Scientist: A methionine juts from a helix of competence protein ComFB, from Anaerovibrio, and a 90-residue minibinder is modelled against it.

The target, possibly a single domain, is: MVDIMAGKLTSDMLKDLTVTNVMEMVVDEQFPIVMQKFPGACCCTQCLSDIKALALNNLKPHYVSSDRGNLFERINTSDMMVKVDVLRAMTEAAEKVTRNPRHE

The starting binder is: MSSEDEEIRKLIEKLVQAESREEFAEYKSRLKERLKSVKSEERMERIFLILEEVQRKYAGKSRKVRRMLEKIKDILLDAYVDFQVKKVRS

Folding the sequences together gives this model.
Amino acid sequence: MVDIMAGKLTSDMLKDLTVTNVMEMVVDEQFPIVMQKFPGACCCTQCLSDIKALALNNLKPHYVSSDRGNLFERINTSDMMVKVDVLRAMTEAAEKVTRNPRHE
Amino acid sequence: MSSEDEEIRKLIEKLVQAESREEFAEYKSRLKERLKSVKSEERMERIFLILEEVQRKYAGKSRKVRRMLEKIKDILLDAYVDFQVKKVRS
């Protein structure tokens, strides 16, 4: 149990917190669909990270404190329009990053 | 609902009911051709609502029907990315 007195909160207690941005999970799921449309794009870690970050920054976040496994199942079966919005944001991000990559 | 929207609904239902790989491929090709002509984001979004209506109509059907619906969803999502690529490059 977390001690609510301020002097008892430690950094280790914060490491145990389970908070997930549902939109990040949807973005990860949709990456292959989007990148198939950019066949000349670099898929290095920096370029993929730049695309992911730019897309997420153009999406309204949806934070929850639920187990990620349960969220995956709910996302895959429920809201098509969330997937559509993510595809839009990711396509815009992929075009921008591919046009001006930061990698060498 | 427009007559173009009804044509797309009929193609989606034909895909759900397809009895062979050849029949599925024929209706998939026709659906993809109709999707290329869509010029507005509002219309693309209406087409996803049509898919949701079809999914509800066939809810509780066999595993094969559910797999067919997932394939149709992938067709629409792919077309949506194509639409967005054209939009951001225009």

Colleague: That is the target's Met80, which the binder approaches with its third and fourth helices. Every structure and binding outcome here is a computer prediction, not a measurement.

Scientist: What do the binder mutations Glu52Val and Leu77Tyr do?

Colleague: Predicted binding is about the same, so the start remains the working design. Valine rests against target Met80 as glutamate does. The larger tyrosine keeps leucine's contact with target Leu87 and reaches Lys83, with no evident benefit.

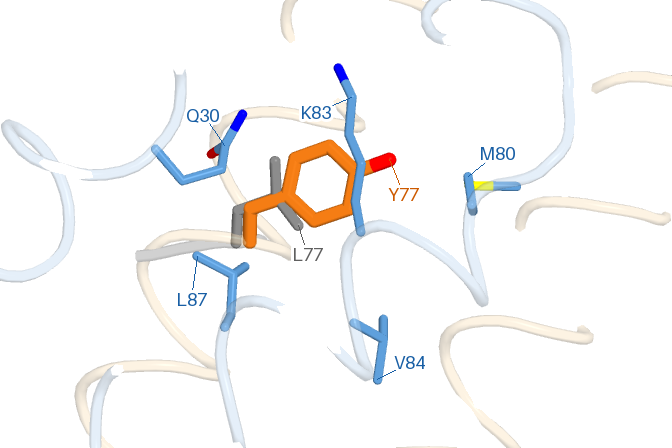
Leu77Tyr near target Met80, Lys83 and Leu87, with the old side chain gray, the new orange and target residues blue. The close-ups each come from a single predicted structure, whose polar contacts are dashed; only those that persist from model to model count as bonds in the text.

Scientist: What about Phe48Leu with Gln84Leu?

Colleague: This mutant is predicted to bind more tightly and becomes the working design. On helix 3, Leu48 keeps target Met80 but gives up Val84. On helix 4, Leu84 adds target Leu87 to glutamine's contacts with Arg88 and Thr91, plausibly because a nonpolar side chain suits that patch. Binder Glu41 and Glu45 also gain salt bridges to target Arg88. Neither mutation can take sole credit.

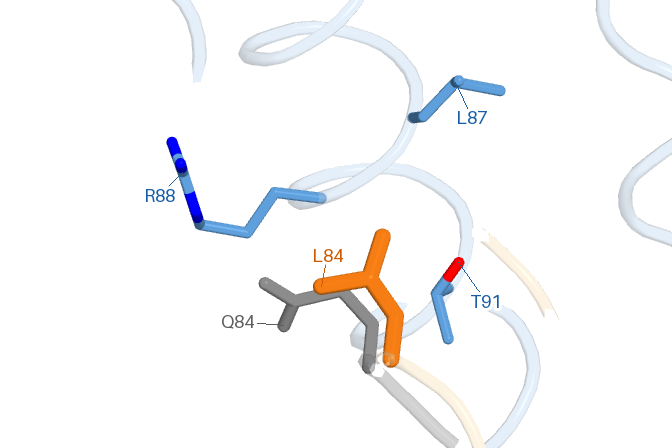
Gln84Leu beside target Leu87, Arg88 and Thr91.

Scientist: And Leu49Phe with Asp78Ala?

Colleague: The prediction hardly moves, and neither is kept. Phenylalanine loses leucine's contact with target Met81, and alanine gives up the salt bridge to target Lys37. Binder Leu77 and Val81 pick up target Ile33 and Val34, respectively, which may compensate.

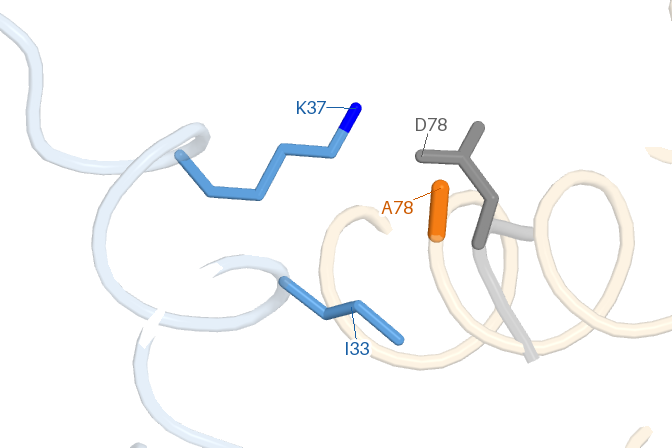
Asp78Ala beside target Ile33 and Lys37.

Scientist: How do Asp78Leu and Asp82Met fare?

Colleague: They come out far behind in the prediction, with no reliable binding arrangement. Both helix 4 aspartates pair with target Lys37 in the working design. Removing both may leave that positive charge without a partner.

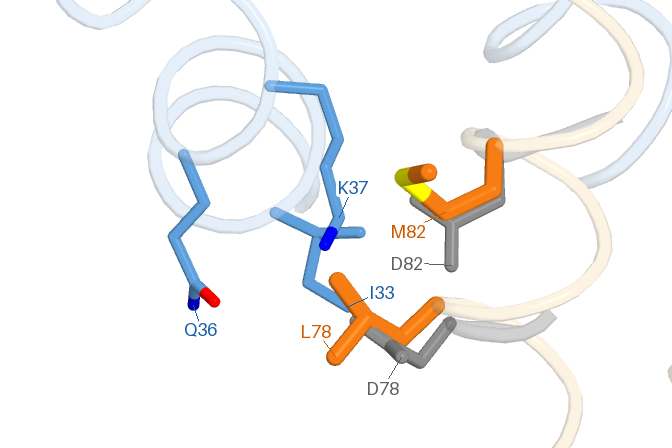
Asp78Leu and Asp82Met near target Ile33, Gln36 and Lys37.

Scientist: What happens with Glu41Gln and Tyr80Asp?

Colleague: The predicted effect is negative. Binder Tyr80 lies across target Val84 and Leu87 and hydrogen-bonds to Arg88, whereas the short, charged aspartate only grazes the two nonpolar residues. Binder Glu41's salt bridge to that arginine disappears, as does Glu45's. Lost packing and lost charge pairing could both contribute.

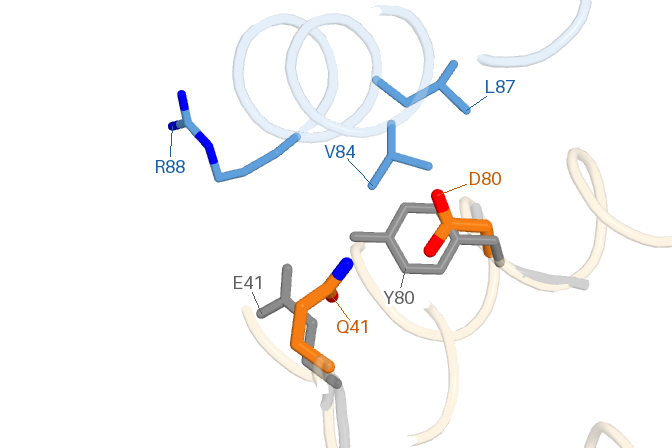
Tyr80Asp and Glu41Gln near target Val84, Leu87 and Arg88.

Scientist: Take Asp78Trp, Val85His and Val88Leu together.

Colleague: That mutant is far inferior by the score, and its placement is uncertain. The original helix 4 residues meet target Lys37 from position 78, Lys37 and Phe38 from 85, and Glu92 and Glu95 from 88. All three replacements are larger, so crowding is possible, but I cannot single one out.

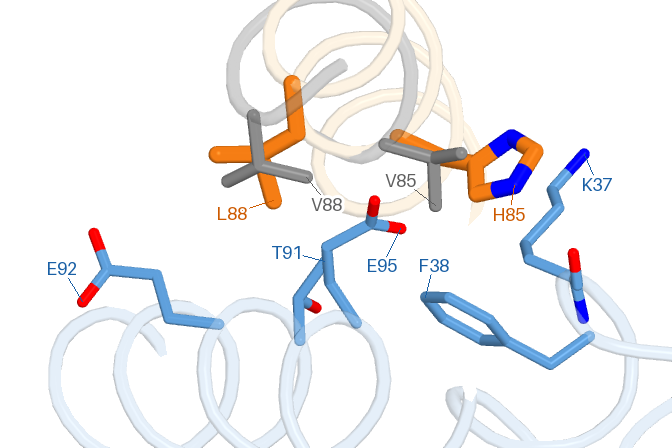
Val85His and Val88Leu near target Lys37, Phe38, Thr91, Glu92 and Glu95.

Scientist: What of Glu52Leu, Leu77Asn and Val81Lys?

Colleague: Predicted binding is much weaker, with no convincing fit. Binder Val81 sits among target Ile33, Lys37 and Leu87, where lysine would bring a positive charge into nonpolar surroundings beside another lysine. Leu52 also cannot make glutamate's hydrogen bond to the target Met80 backbone. Binder Leu77 has only glancing contacts to lose.

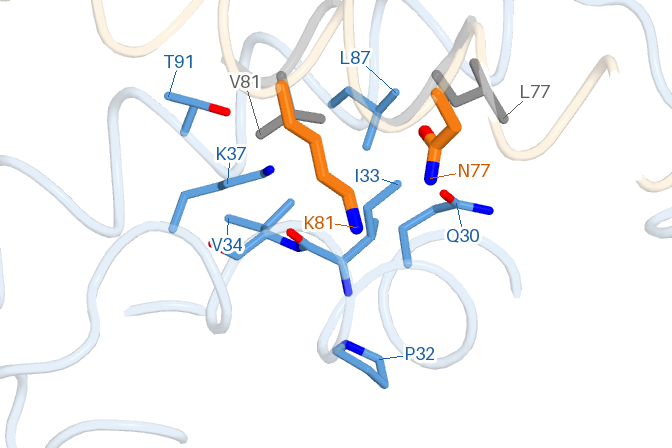
Val81Lys and Leu77Asn laid onto the earlier design's pose, near target Ile33, Val34, Lys37 and Leu87.

Scientist: And Leu48Gln with Arg89Ile?

Colleague: Their predicted effect is strongly negative, and the complex has no dependable geometry. Glutamine replaces a nonpolar neighbour of target Met80, while isoleucine cannot form arginine's salt bridge to target Glu95. These lie at opposite ends of the interface, and either could matter.

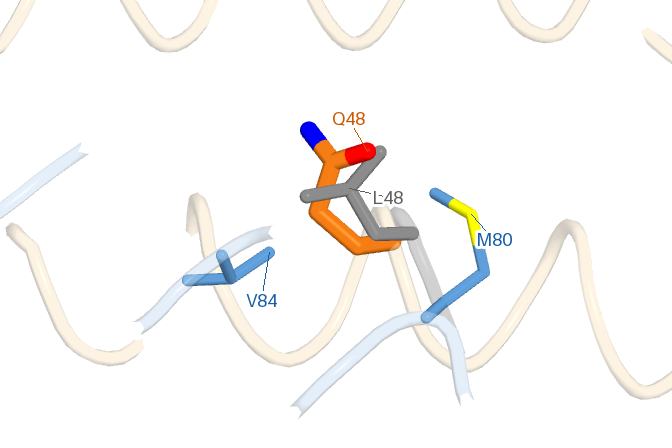
Leu48Gln beside target Met80 and Val84.

Scientist: How about Glu41Asp, Glu52Phe and Val81Trp?

Colleague: The prediction puts them far behind, without a trustworthy docking position. Tryptophan may be too large for valine's place against target Ile33, Lys37 and Leu87. Aspartate also shortens the reach toward target Arg88, and phenylalanine cannot hydrogen-bond to the target Met80 backbone.

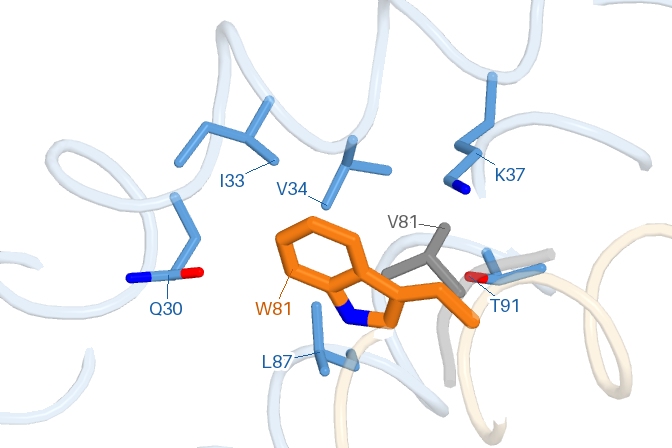
Val81Trp among target Ile33, Val34, Lys37, Leu87 and Thr91.

Scientist: What do Glu45Ala and Glu52Asn give?

Colleague: This mutant is predicted to bind more weakly. Alanine loses both the packing against target Val84 and the salt bridge to Arg88. Asparagine removes a repulsion with target Asp79, but only brushes Met80 and loses the backbone hydrogen bond. Helix 3 appears to loosen its hold at both positions.

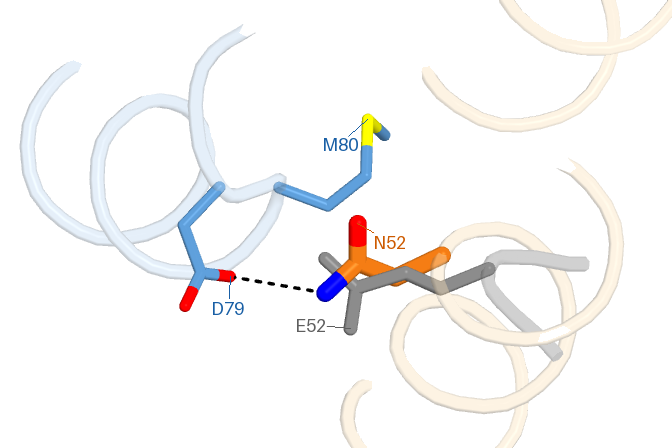
Glu52Asn beside target Asp79 and Met80.

Scientist: Consider Leu77Gln, Asp78Gly and Val88Leu.

Colleague: They come out ahead in the prediction, and all three enter the working design. Gln77 settles against target Ile33 and Leu87, which leucine only skims. Leu88 adds target Thr91 to valine's contacts with Glu92 and Glu95. Glycine surrenders a salt bridge to target Lys37, though binder Asp82 keeps its own. Its small size may let helix 4 sit closer, but the individual contributions are unresolved.

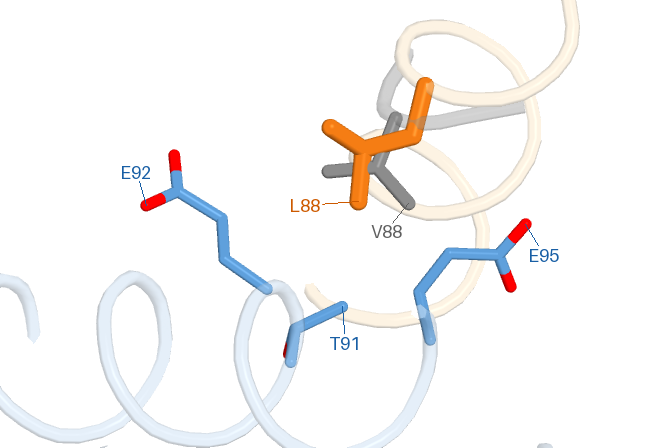
Val88Leu beside target Thr91, Glu92 and Glu95.

Scientist: What about Glu41Gln with Glu52Gln?

Colleague: Predicted binding is essentially unchanged, so both glutamates stay. Gln52 preserves the packing and backbone hydrogen bond at target Met80 without repelling Asp79. Meanwhile target Arg88 loses its salt bridge from binder position 41 and its hydrogen bond from Tyr80. These effects may cancel.

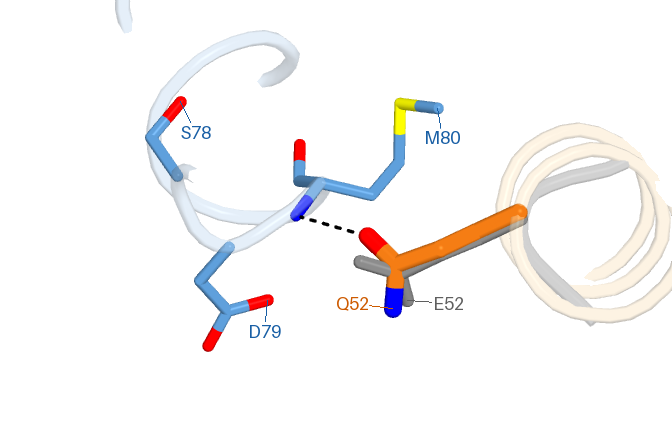
Glu52Gln near target Ser78, Asp79 and Met80.

Scientist: And Gln55Leu, Lys73Arg and Tyr80Ser?

Colleague: By the score this mutant is far inferior, and no credible complex emerges. Binder Gln55 and Lys73 scarcely reach the target, so suspicion falls on serine, which is too small to cover target Val84 and Leu87 as the tyrosine ring does. That remains an inference.

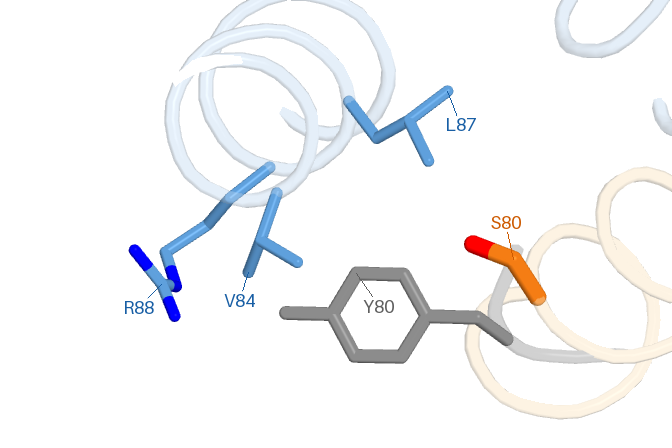
Tyr80Ser laid onto the earlier design's pose, near target Val84, Leu87 and Arg88.

Scientist: How does Leu15Ile with Leu49Phe compare?

Colleague: It is level in the prediction and is not adopted. Binder position 15, on helix 1, makes no lasting target contact with either residue. At 49, phenylalanine meets target Met80 and Met81 just as leucine does.

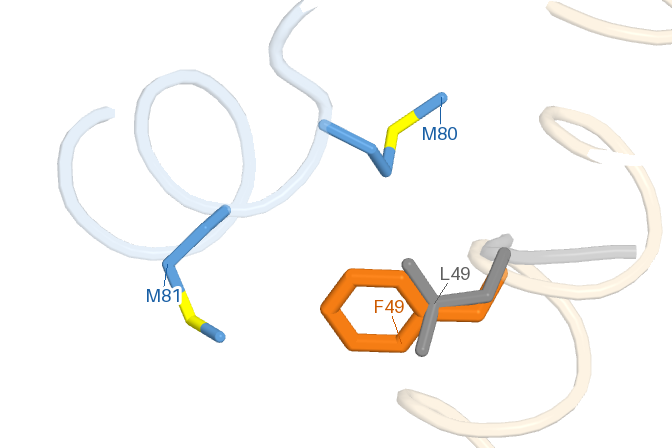
Leu49Phe beside target Met80 and Met81.

Scientist: And Leu49Phe paired with Lys73Ser?

Colleague: The predicted effect is positive, making this the working design. Phe49 again touches both target methionines, whose flexible side chains generally suit aromatic rings. Serine drops lysine's faint contact with target Glu29. Since the other Phe49 mutants show no gain, Ser73 or the combination may be responsible, but the contacts do not explain it.

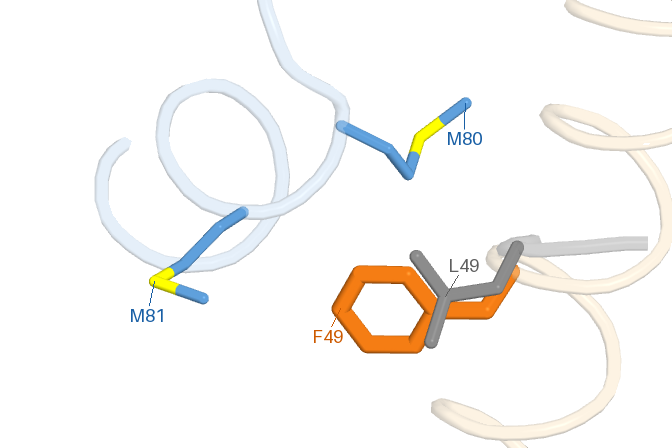
Leu49Phe against target Met80 and Met81.

Scientist: What comes of Leu51Ile, Tyr80Glu and Asp82Glu?

Colleague: That mutant is predicted to bind far more weakly. Glu82 preserves the salt bridge to target Lys37, but Ile51 largely slips off target Met80. Glu80 keeps target Leu87 while losing Val84 and the hydrogen bond to Arg88. Poorer coverage of the nonpolar surface is the likely cause.

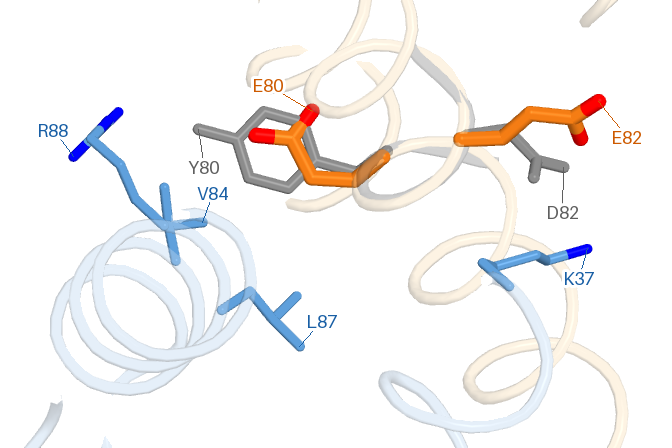
Tyr80Glu and Asp82Glu near target Lys37, Val84, Leu87 and Arg88.

Scientist: What about Ser29Ala, Arg43Gln and Asp74Gln?

Colleague: The predicted effect is neutral, and none is kept. Binder positions 29 and 43 make no consistent target contact, and 74 only grazes target Ile33 either way. Binder Gln77 gains a hydrogen bond to target Gln30 without apparent benefit.

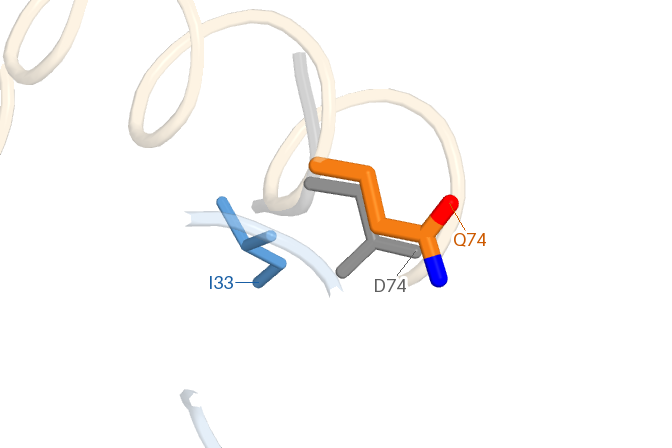
Asp74Gln beside target Ile33.

Scientist: Which design is best overall?

Colleague: The one carrying Phe48Leu, Leu49Phe, Lys73Ser, Leu77Gln, Asp78Gly, Gln84Leu and Val88Leu. It is predicted to bind far more tightly than the start, with a confidently modelled interface.

Its sequence is: MSSEDEEIRKLIEKLVQAESREEFAEYKSRLKERLKSVKSEERMERILFILEEVQRKYAGKSRKVRRMLEKISDILQGAYVDFLVKKLRS

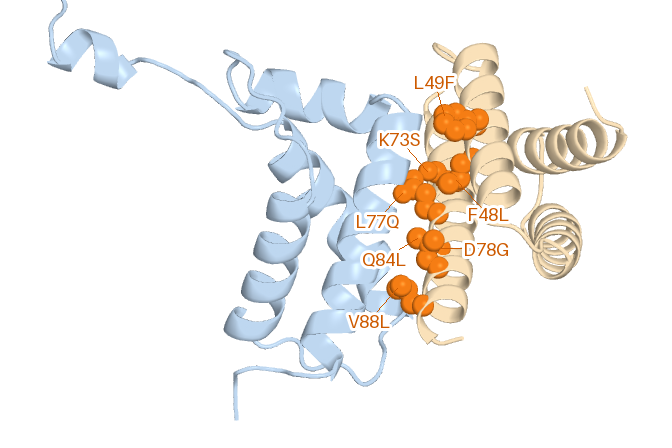
The final complex, with the target pale blue, the binder pale orange and side chains that differ from the start as orange spheres.

Scientist: So what does this target want from a binder?

Colleague: The predictions favor nonpolar packing edged with complementary charges. Target Met80 is surrounded by binder Leu48, Phe49 and Leu51, with glutamate or glutamine at 52 reaching its backbone. Binder Tyr80 covers target Val84 and Leu87, while Leu84 and Leu88 pack around target Thr91. Binder Gln77, Val81 and Val85 meet target Ile33, Val34 and Phe38, respectively. The favored charges are binder acids at 41 and 45 for target Arg88, an acid at 82 for target Lys37, and arginine at 89 for target Glu95.

The cautions are tentative, because the mutations come in groups. The predictions favor keeping binder position 78 small and 81 compact and nonpolar. They argue against replacing binder Tyr80 with a small or acidic residue, making Leu48 polar, or removing both acids that face target Lys37.